Student: The surface this nanobody covers is a stretch of helix and neighbouring loops on a protein-tyrosine-phosphatase from a Flavobacteriaceae bacterium.

The target is: MRNRILIVCLGNICRSPLAQGIFESYVTEKDILIDSAATSNYHQNASPDHRSIKVGLKHNIDITSQRSRQIKASDFYDFNEIYAVDQSVFETLLKLAPKKEFKHKVKMIDNRDVHDPYYGNEDDFEAVFQHLDSCIQKLIS

The starting binder is: EVQLVESGGGLVQAGESLRLSCAASGSDGPIEVMGWYRQPPGKQREGVAAILENDEEAYAESVKGRFAISKANAKNTVYLQMNSLRPEDTAVYYCKVIEDAVEYWGQGTQVTVSS

Structure prediction before any mutation:
Amino acid sequence: MRNRILIVCLGNICRSPLAQGIFESYVTEKDILIDSAATSNYHQNASPDHRSIKVGLKHNIDITSQRSRQIKASDFYDFNEIYAVDQSVFETLLKLAPKKEFKHKVKMIDNRDVHDPYYGNEDDFEAVFQHLDSCIQKLIS
Amino acid sequence: EVQLVESGGGLVQAGESLRLSCAASGSDGPIEVMGWYRQPPGKQREGVAAILENDEEAYAESVKGRFAISKANAKNTVYLQMNSLRPEDTAVYYCKVIEDAVEYWGQGTQVTVSS
Repeated sequence: MRNRILIVCLGNICRSPLAQGIFESYVTEKDILIDSAATSNYHQNASPDHRSIKVGLKHNIDITSQRSRQIKASDFYDFNEIYAVDQSVFETLLKLAPKKEFKHKVKMIDNRDVHDPYYGNEDDFEAVFQHLDSCIQKLIS
Repeated sequence: EVQLVESGGGLVQAGESLRLSCAASGSDGPIEVMGWYRQPPGKQREGVAAILENDEEAYAESVKGRFAISKANAKNTVYLQMNSLRPEDTAVYYCKVIEDAVEYWGQGTQVTVSS
């Protein structure tokens, strides 16, 4: 059986696409499935934010084929671990879990929030990349 | 559906330039991203440069300032101008396009940089 990991942020265009790409770069030969999703419906079937694509490529992470989607109830059945990038997403996921027994699958990706860079600049996207890279390295070790 | 044809590879000496081209045909809709990737000998494929829908350019750190990506206005053709080539740029270079979240890849063109 493959381990199935879902990474969730508000919009699935900035933070969780990068997190998915970084995760995939570390587990290329493993029997592990990585996906990402949003808590909101703000962006449906959208490409990642161009600034996330740029910072990804700078660090040799290709996220260009990803498309945004909203998390579904079936995701709580299909994924073994569901990571929230910040506290607000974490709390929303706990409310969305269709059964109380799935709440143990919902975890924070790091002890502190991954900053939402949407209204930021290139330095904010670089900081988000470095934060995600660091916490993902800890998760796979 | 989409077919990609790369050209322009070859053998050059360090410090020289090459220009790669990639023509896309058979597209049924808008092409979202056009880009170049490379596979060095014995290594995994890595990203080099891409042109995004808003015409923004993205580069791998290792090629920034030496390589320039561009596209031809009417032809669904993307170019990679490679200047100041180094032996570590030796690789098979692949064109990639994204159409409706589907990746399409060319067959690759060999670039060899001798010292």

How should I read the comparisons?

Tutor: Every structure and outcome here is computed by prediction, and none is measured. Each round mutates the parent sequence, meaning the best design so far, and is judged against it. Numbering runs sequentially along each chain, without an antibody scheme, and CDR1, CDR2 and CDR3 are the binder's variable loops.

Student: What does Ala58→Ser do in the binder's CDR2?

Tutor: The modelled interaction gets much weaker. Ala58 rests its methyl group against Lys54 and Leu57 on the target helix, and with serine the binder has no reliably predicted placement. A hydroxyl may be costly to bury against those hydrocarbon side chain surfaces without a hydrogen bond partner. Alanine stays.

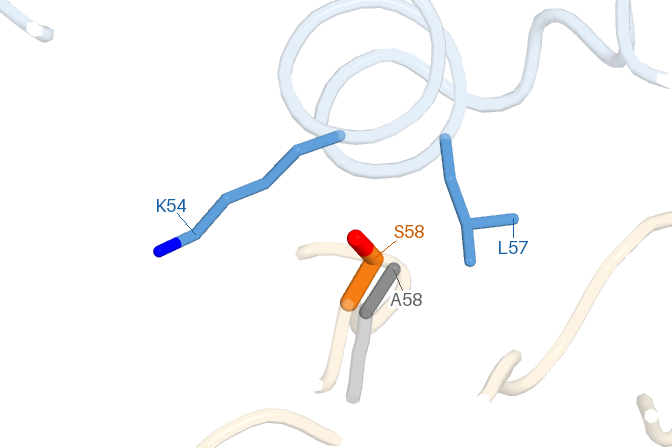
Ala58→Ser beside target Lys54 and Leu57, with the old side chain gray, the new one orange and target residues blue. Each close-up shows one of several predicted models, with close polar atoms joined by dashes; some don't hold up in repeat predictions, and the text doesn't count them.

Student: And the same mutation in CDR3, Ala101→Ser?

Tutor: That makes the modelled interaction much stronger. Alanine only leans on target Arg67, whereas serine hydrogen bonds to it. Arginine is rich in donor groups, so offering it an acceptor plausibly helps. Elsewhere, binder Glu46 gains contact with target Asn60, and binder Glu103 stops packing against target Ser65. Ser101 enters the parent sequence.

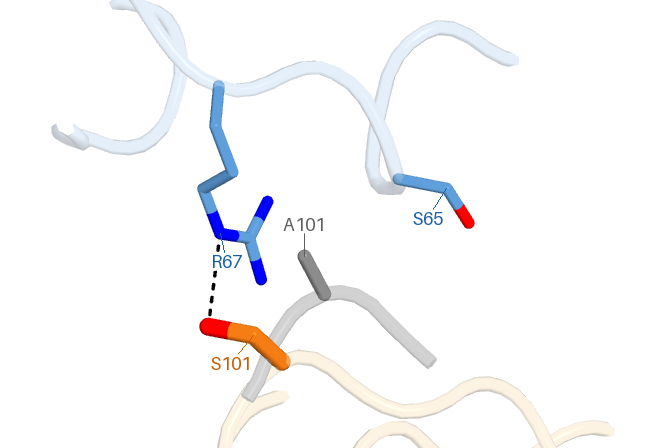
Ala101→Ser with target Ser65 and Arg67.

Student: How does Glu56→Gln fare in CDR2?

Tutor: It leaves a much weaker modelled interaction. Glu56 forms a salt bridge with target Lys54, while the glutamine variant cannot be placed with confidence. Glutamine has nearly the same shape but no charge, which suggests that the charge matters here. The parent sequence keeps glutamate.

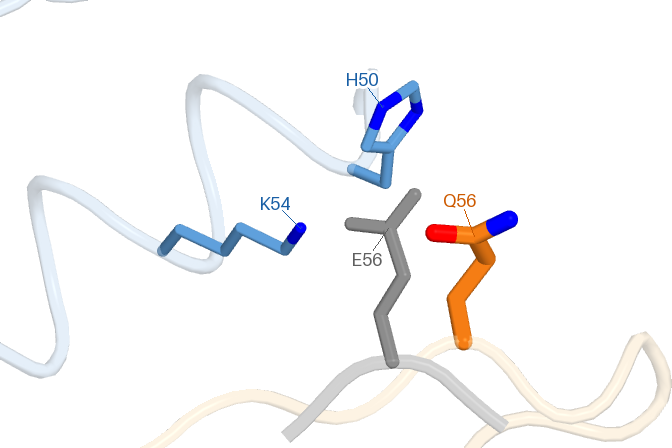
Glu56→Gln with target His50 and Lys54.

Student: What about Glu32→Asp in CDR1?

Tutor: The modelled interaction weakens sharply, so Glu32 stays. Both acids form a salt bridge with target Arg67, and binder Glu103 even regains its packing against target Ser65. The contacts don't explain the loss, although the shorter aspartate might reach the arginine with poorer geometry.

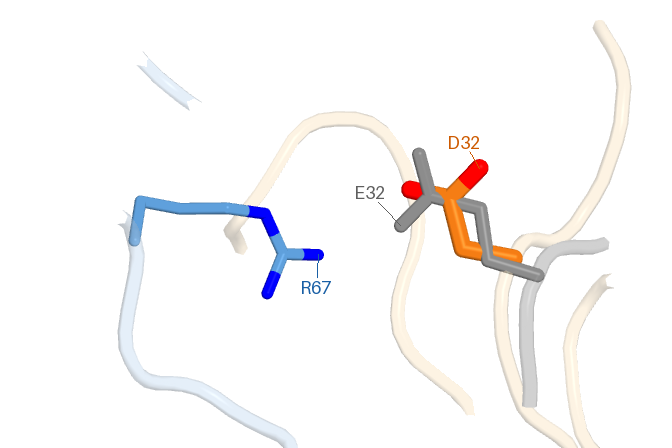
Glu32→Asp with target Arg67.

Student: Back in CDR3, what comes of Ser101→Asp?

Tutor: The modelled interaction is essentially unchanged. In place of serine's hydrogen bond, aspartate makes a salt bridge with target Arg67, packs against it and hydrogen bonds to target Asn45. The cost of stripping water from a charged group may offset those additions. Either polar residue seems to suit the site, and Ser101 is retained.

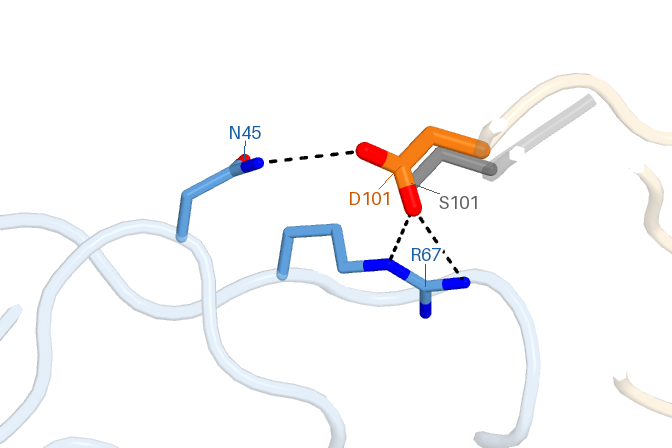
Ser101→Asp with target Asn45 and Arg67.

Student: How does the round with Asn54→Asp in CDR2 turn out?

Tutor: About level with the parent sequence in modelled strength. Both residues lie against target His50 and hydrogen bond to it, and binder Ser101 adds some packing against target Arg67. Their similar shapes and side chain oxygens probably let either partner the histidine. Asn54 remains.

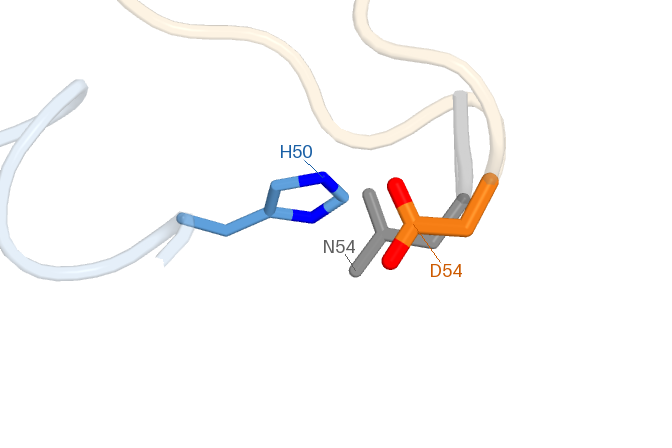
Asn54→Asp with target His50.

Student: What happens with Tyr59→Leu, also in CDR2?

Tutor: The modelled interaction gets stronger, and Leu59 is carried forward. Tyrosine and leucine each just graze target Leu57 and Lys58, so direct contacts offer no explanation. A smaller aliphatic residue might let this part of the binder settle better against the helix, but that is conjecture.

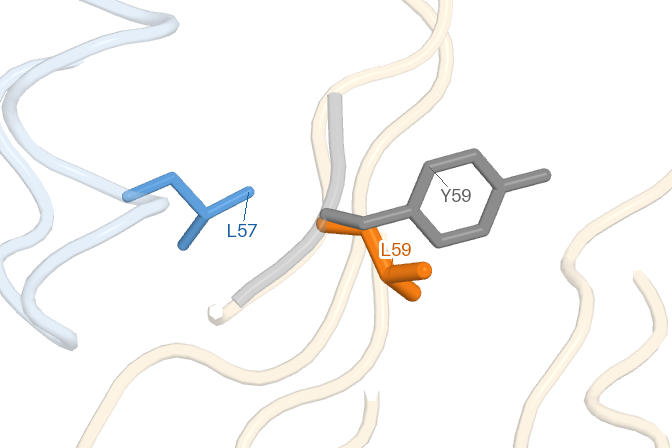
Tyr59→Leu with target Leu57.

Student: What does Glu32→Asp/Leu52→Val do, across CDR1 and CDR2?

Tutor: Together they make the modelled interaction much weaker. Position 32 loses its salt bridge with target Arg67 and has no consistent partner. Leu52 sits against target His50 and Ile53, but valine only brushes Ile53. Binder Asn54 also loses its hold on His50, and binder Glu56 its salt bridge with target Lys54. Shortening both side chains seems to loosen a wider area, though this round cannot apportion the damage. Neither mutation is kept.

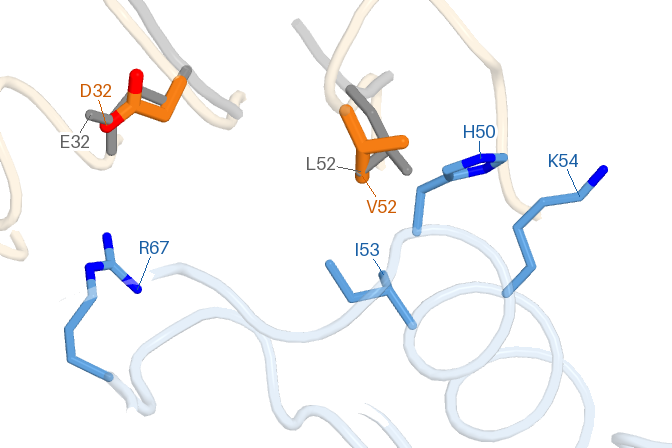
Glu32→Asp/Leu52→Val with target His50, Ile53, Lys54 and Arg67.

Student: What is the effect of Val33→Thr in CDR1?

Tutor: The modelled interaction holds steady. Valine and threonine both nestle against target Thr64. They share a branched shape and similar size, so the fit apparently survives exchanging a methyl for a hydroxyl. Val33 stays in the parent sequence.

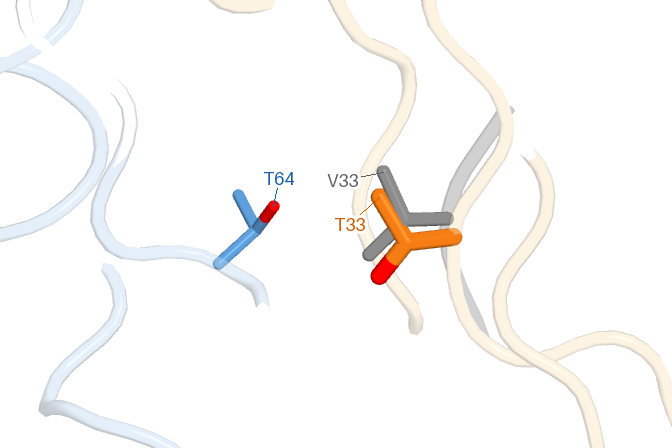
Val33→Thr with target Thr64.

Student: And Leu59→Ile/Glu103→Asp, in CDR2 and CDR3?

Tutor: This pair gives a stronger modelled interaction, and both join the parent sequence. Ile59 remains at the fringe of target Leu57 and Lys58, Asp103 preserves the hydrogen bond to target Ser65, and binder Ile98 stops packing against that serine. In the starting design Glu103 lies near the like charge of target Asp62, so a shorter acid might ease repulsion. The contacts show no clear cause, however, and neither mutation can be credited alone.

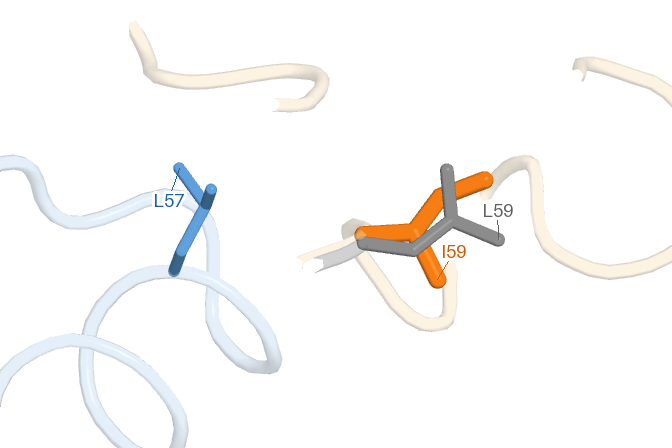
Leu59→Ile with target Leu57.

Student: How does Val33→Pro compare in CDR1?

Tutor: The modelled interaction comes out weaker. Proline still touches target Thr64, but binder Glu32 loses its salt bridge with target Arg67, and binder Gln44 its hydrogen bond to the backbone of target Val27. In CDR2, Leu52 trades target His50 for Lys54, while Glu53 and Glu56 pick up contacts with His50. Since threonine is tolerated here, proline's constrained backbone is a likely cause of the rearrangement. Valine is kept.

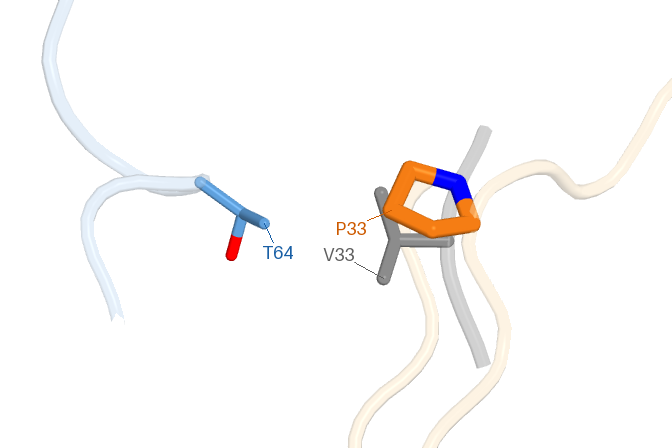
Val33→Pro with target Thr64.

Student: What about Ala58→Leu/Ile98→Val, in CDR2 and CDR3?

Tutor: The result is a weaker modelled interaction, so the parent sequence stands. Leu58 keeps alanine's contacts with target Lys54 and Leu57 and also reaches Ile53, but binder Leu52 loses its own contact with Ile53. Ile98 packs against target Thr64, whereas valine merely skims Thr64 and Arg67. Crowding at position 58, a gap at position 98, or both could be responsible.

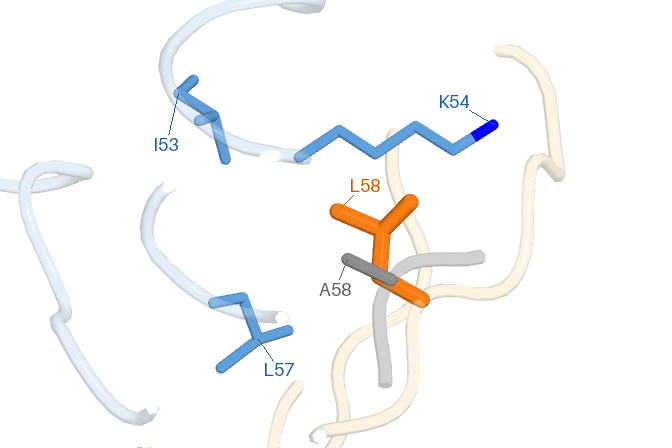
Ala58→Leu with target Ile53, Lys54 and Leu57.

Student: What does Leu52→Val do by itself?

Tutor: The modelled interaction becomes far weaker. Leucine's packing against target His50 and Ile53 shrinks to a glancing touch on Ile53. Binder Glu53 moves against His50, and binder Ser101 loses its hydrogen bond to target Arg67. Valine is hydrophobic too, so what it probably lacks is the length to reach the helix. Leu52 stays.

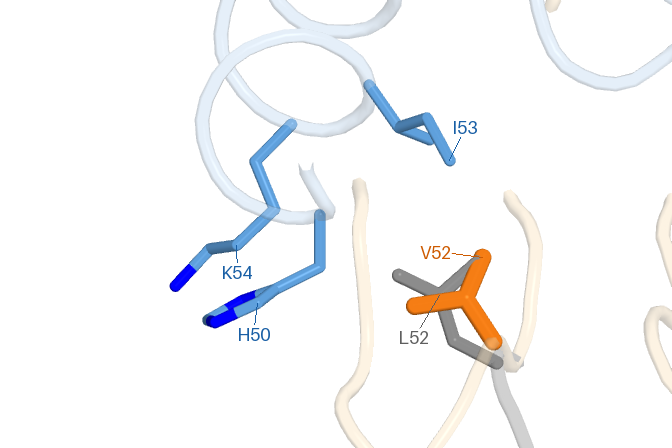
Leu52→Val with target His50, Ile53 and Lys54.

Student: How does Asp100→Leu fare in CDR3?

Tutor: There is no appreciable change in the modelled interaction. Asp100 forms a salt bridge with target Arg67 in the starting design, but in the current parent sequence it has no persistent target contact, and neither does leucine. That probably explains why such different chemistry is tolerated. Aspartate remains.

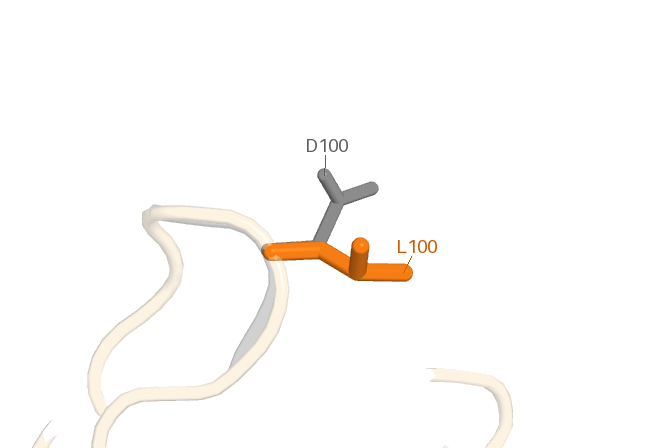
Asp100→Leu, with no target residue close enough to be drawn.

Student: And Ile98→Thr in the same loop?

Tutor: It greatly weakens the modelled interaction. Isoleucine's contact with target Thr64 disappears, and threonine only grazes target Arg67, although binder Ser101 gains packing there. Both valine and threonine lose Thr64, which suggests that this position needs isoleucine's longer nonpolar reach. Ile98 is retained.

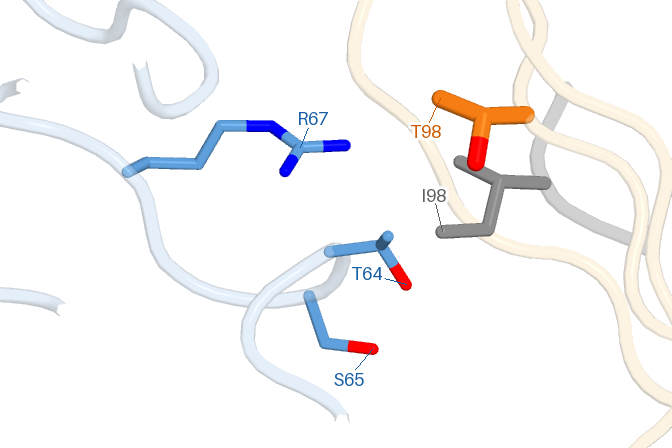
Ile98→Thr with target Thr64, Ser65 and Arg67.

Student: What follows from Asp103→His in CDR3?

Tutor: A much weaker modelled interaction. Asp103 hydrogen bonds to target Ser65, while the histidine variant has no dependable binding arrangement from which to read contacts. The bulkier ring may fit poorly by this target loop, or the lost carboxylate may matter. Aspartate stays.

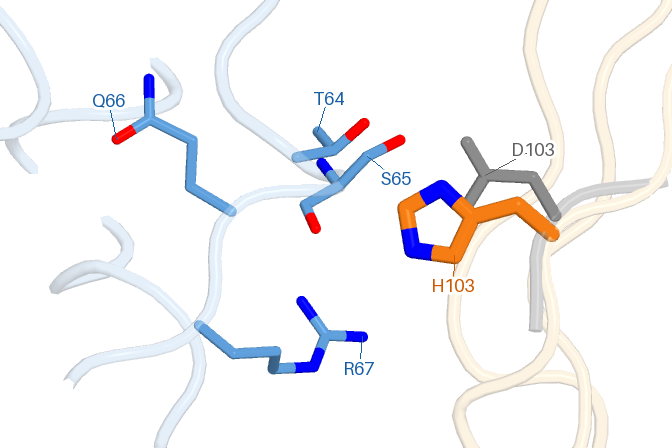
Asp103→His laid onto the parent sequence's pose, with target Thr64, Ser65, Gln66 and Arg67.

Student: Which design comes out best overall?

Tutor: The one carrying Tyr59→Ile/Ala101→Ser/Glu103→Asp. Its modelled interaction is much stronger than that of the starting binder, and its interface is predicted with confidence.

Its sequence is: EVQLVESGGGLVQAGESLRLSCAASGSDGPIEVMGWYRQPPGKQREGVAAILENDEEAIAESVKGRFAISKANAKNTVYLQMNSLRPEDTAVYYCKVIEDSVDYWGQGTQVTVSS

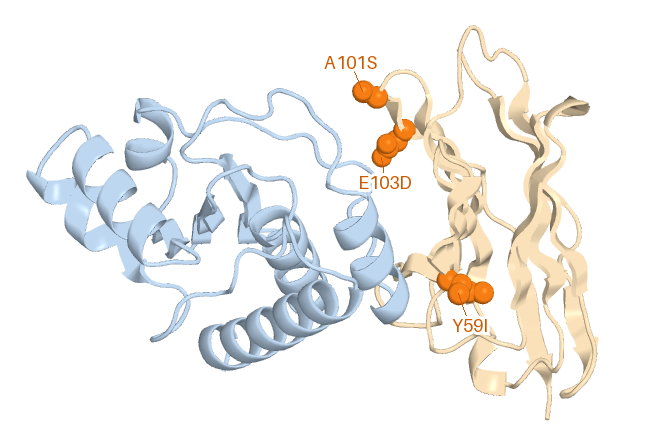
The whole final complex, with the target pale blue, the binder pale orange and side chains that differ from the start as orange spheres.

Student: So what does this target want from a binder?

Tutor: Along the target helix, the predictions favor nonpolar side chains of particular sizes: binder Leu52 to reach His50 and Ile53, and a small Ala58 against Lys54 and Leu57. They also favor glutamate over glutamine at binder position 56, although its salt bridge is not among the final contacts. At position 59 an aliphatic residue is preferred to tyrosine, for unclear reasons.

Along the target loop, they favor binder Val33 or threonine, together with Ile98, against Thr64. Target Arg67 is best served by the long acid Glu32 and a hydrogen bond acceptor at position 101, while target Ser65 pairs with an acid at position 103. Binder Lys96 forms a salt bridge with target Asp62, and framework residues contact target Val27, Lys58, Asn60 and Asp62, but no round tests those binder positions.

The predictions argue against shortening binder residues 32, 52 or 98, and against serine at 58, proline at 33 or histidine at 103. They leave room for aspartate at 54 or 101 and leucine at 100. Extra contacts alone do not ensure a stronger modelled interaction, and even a conservative mutation can cost a great deal when it changes a side chain's reach.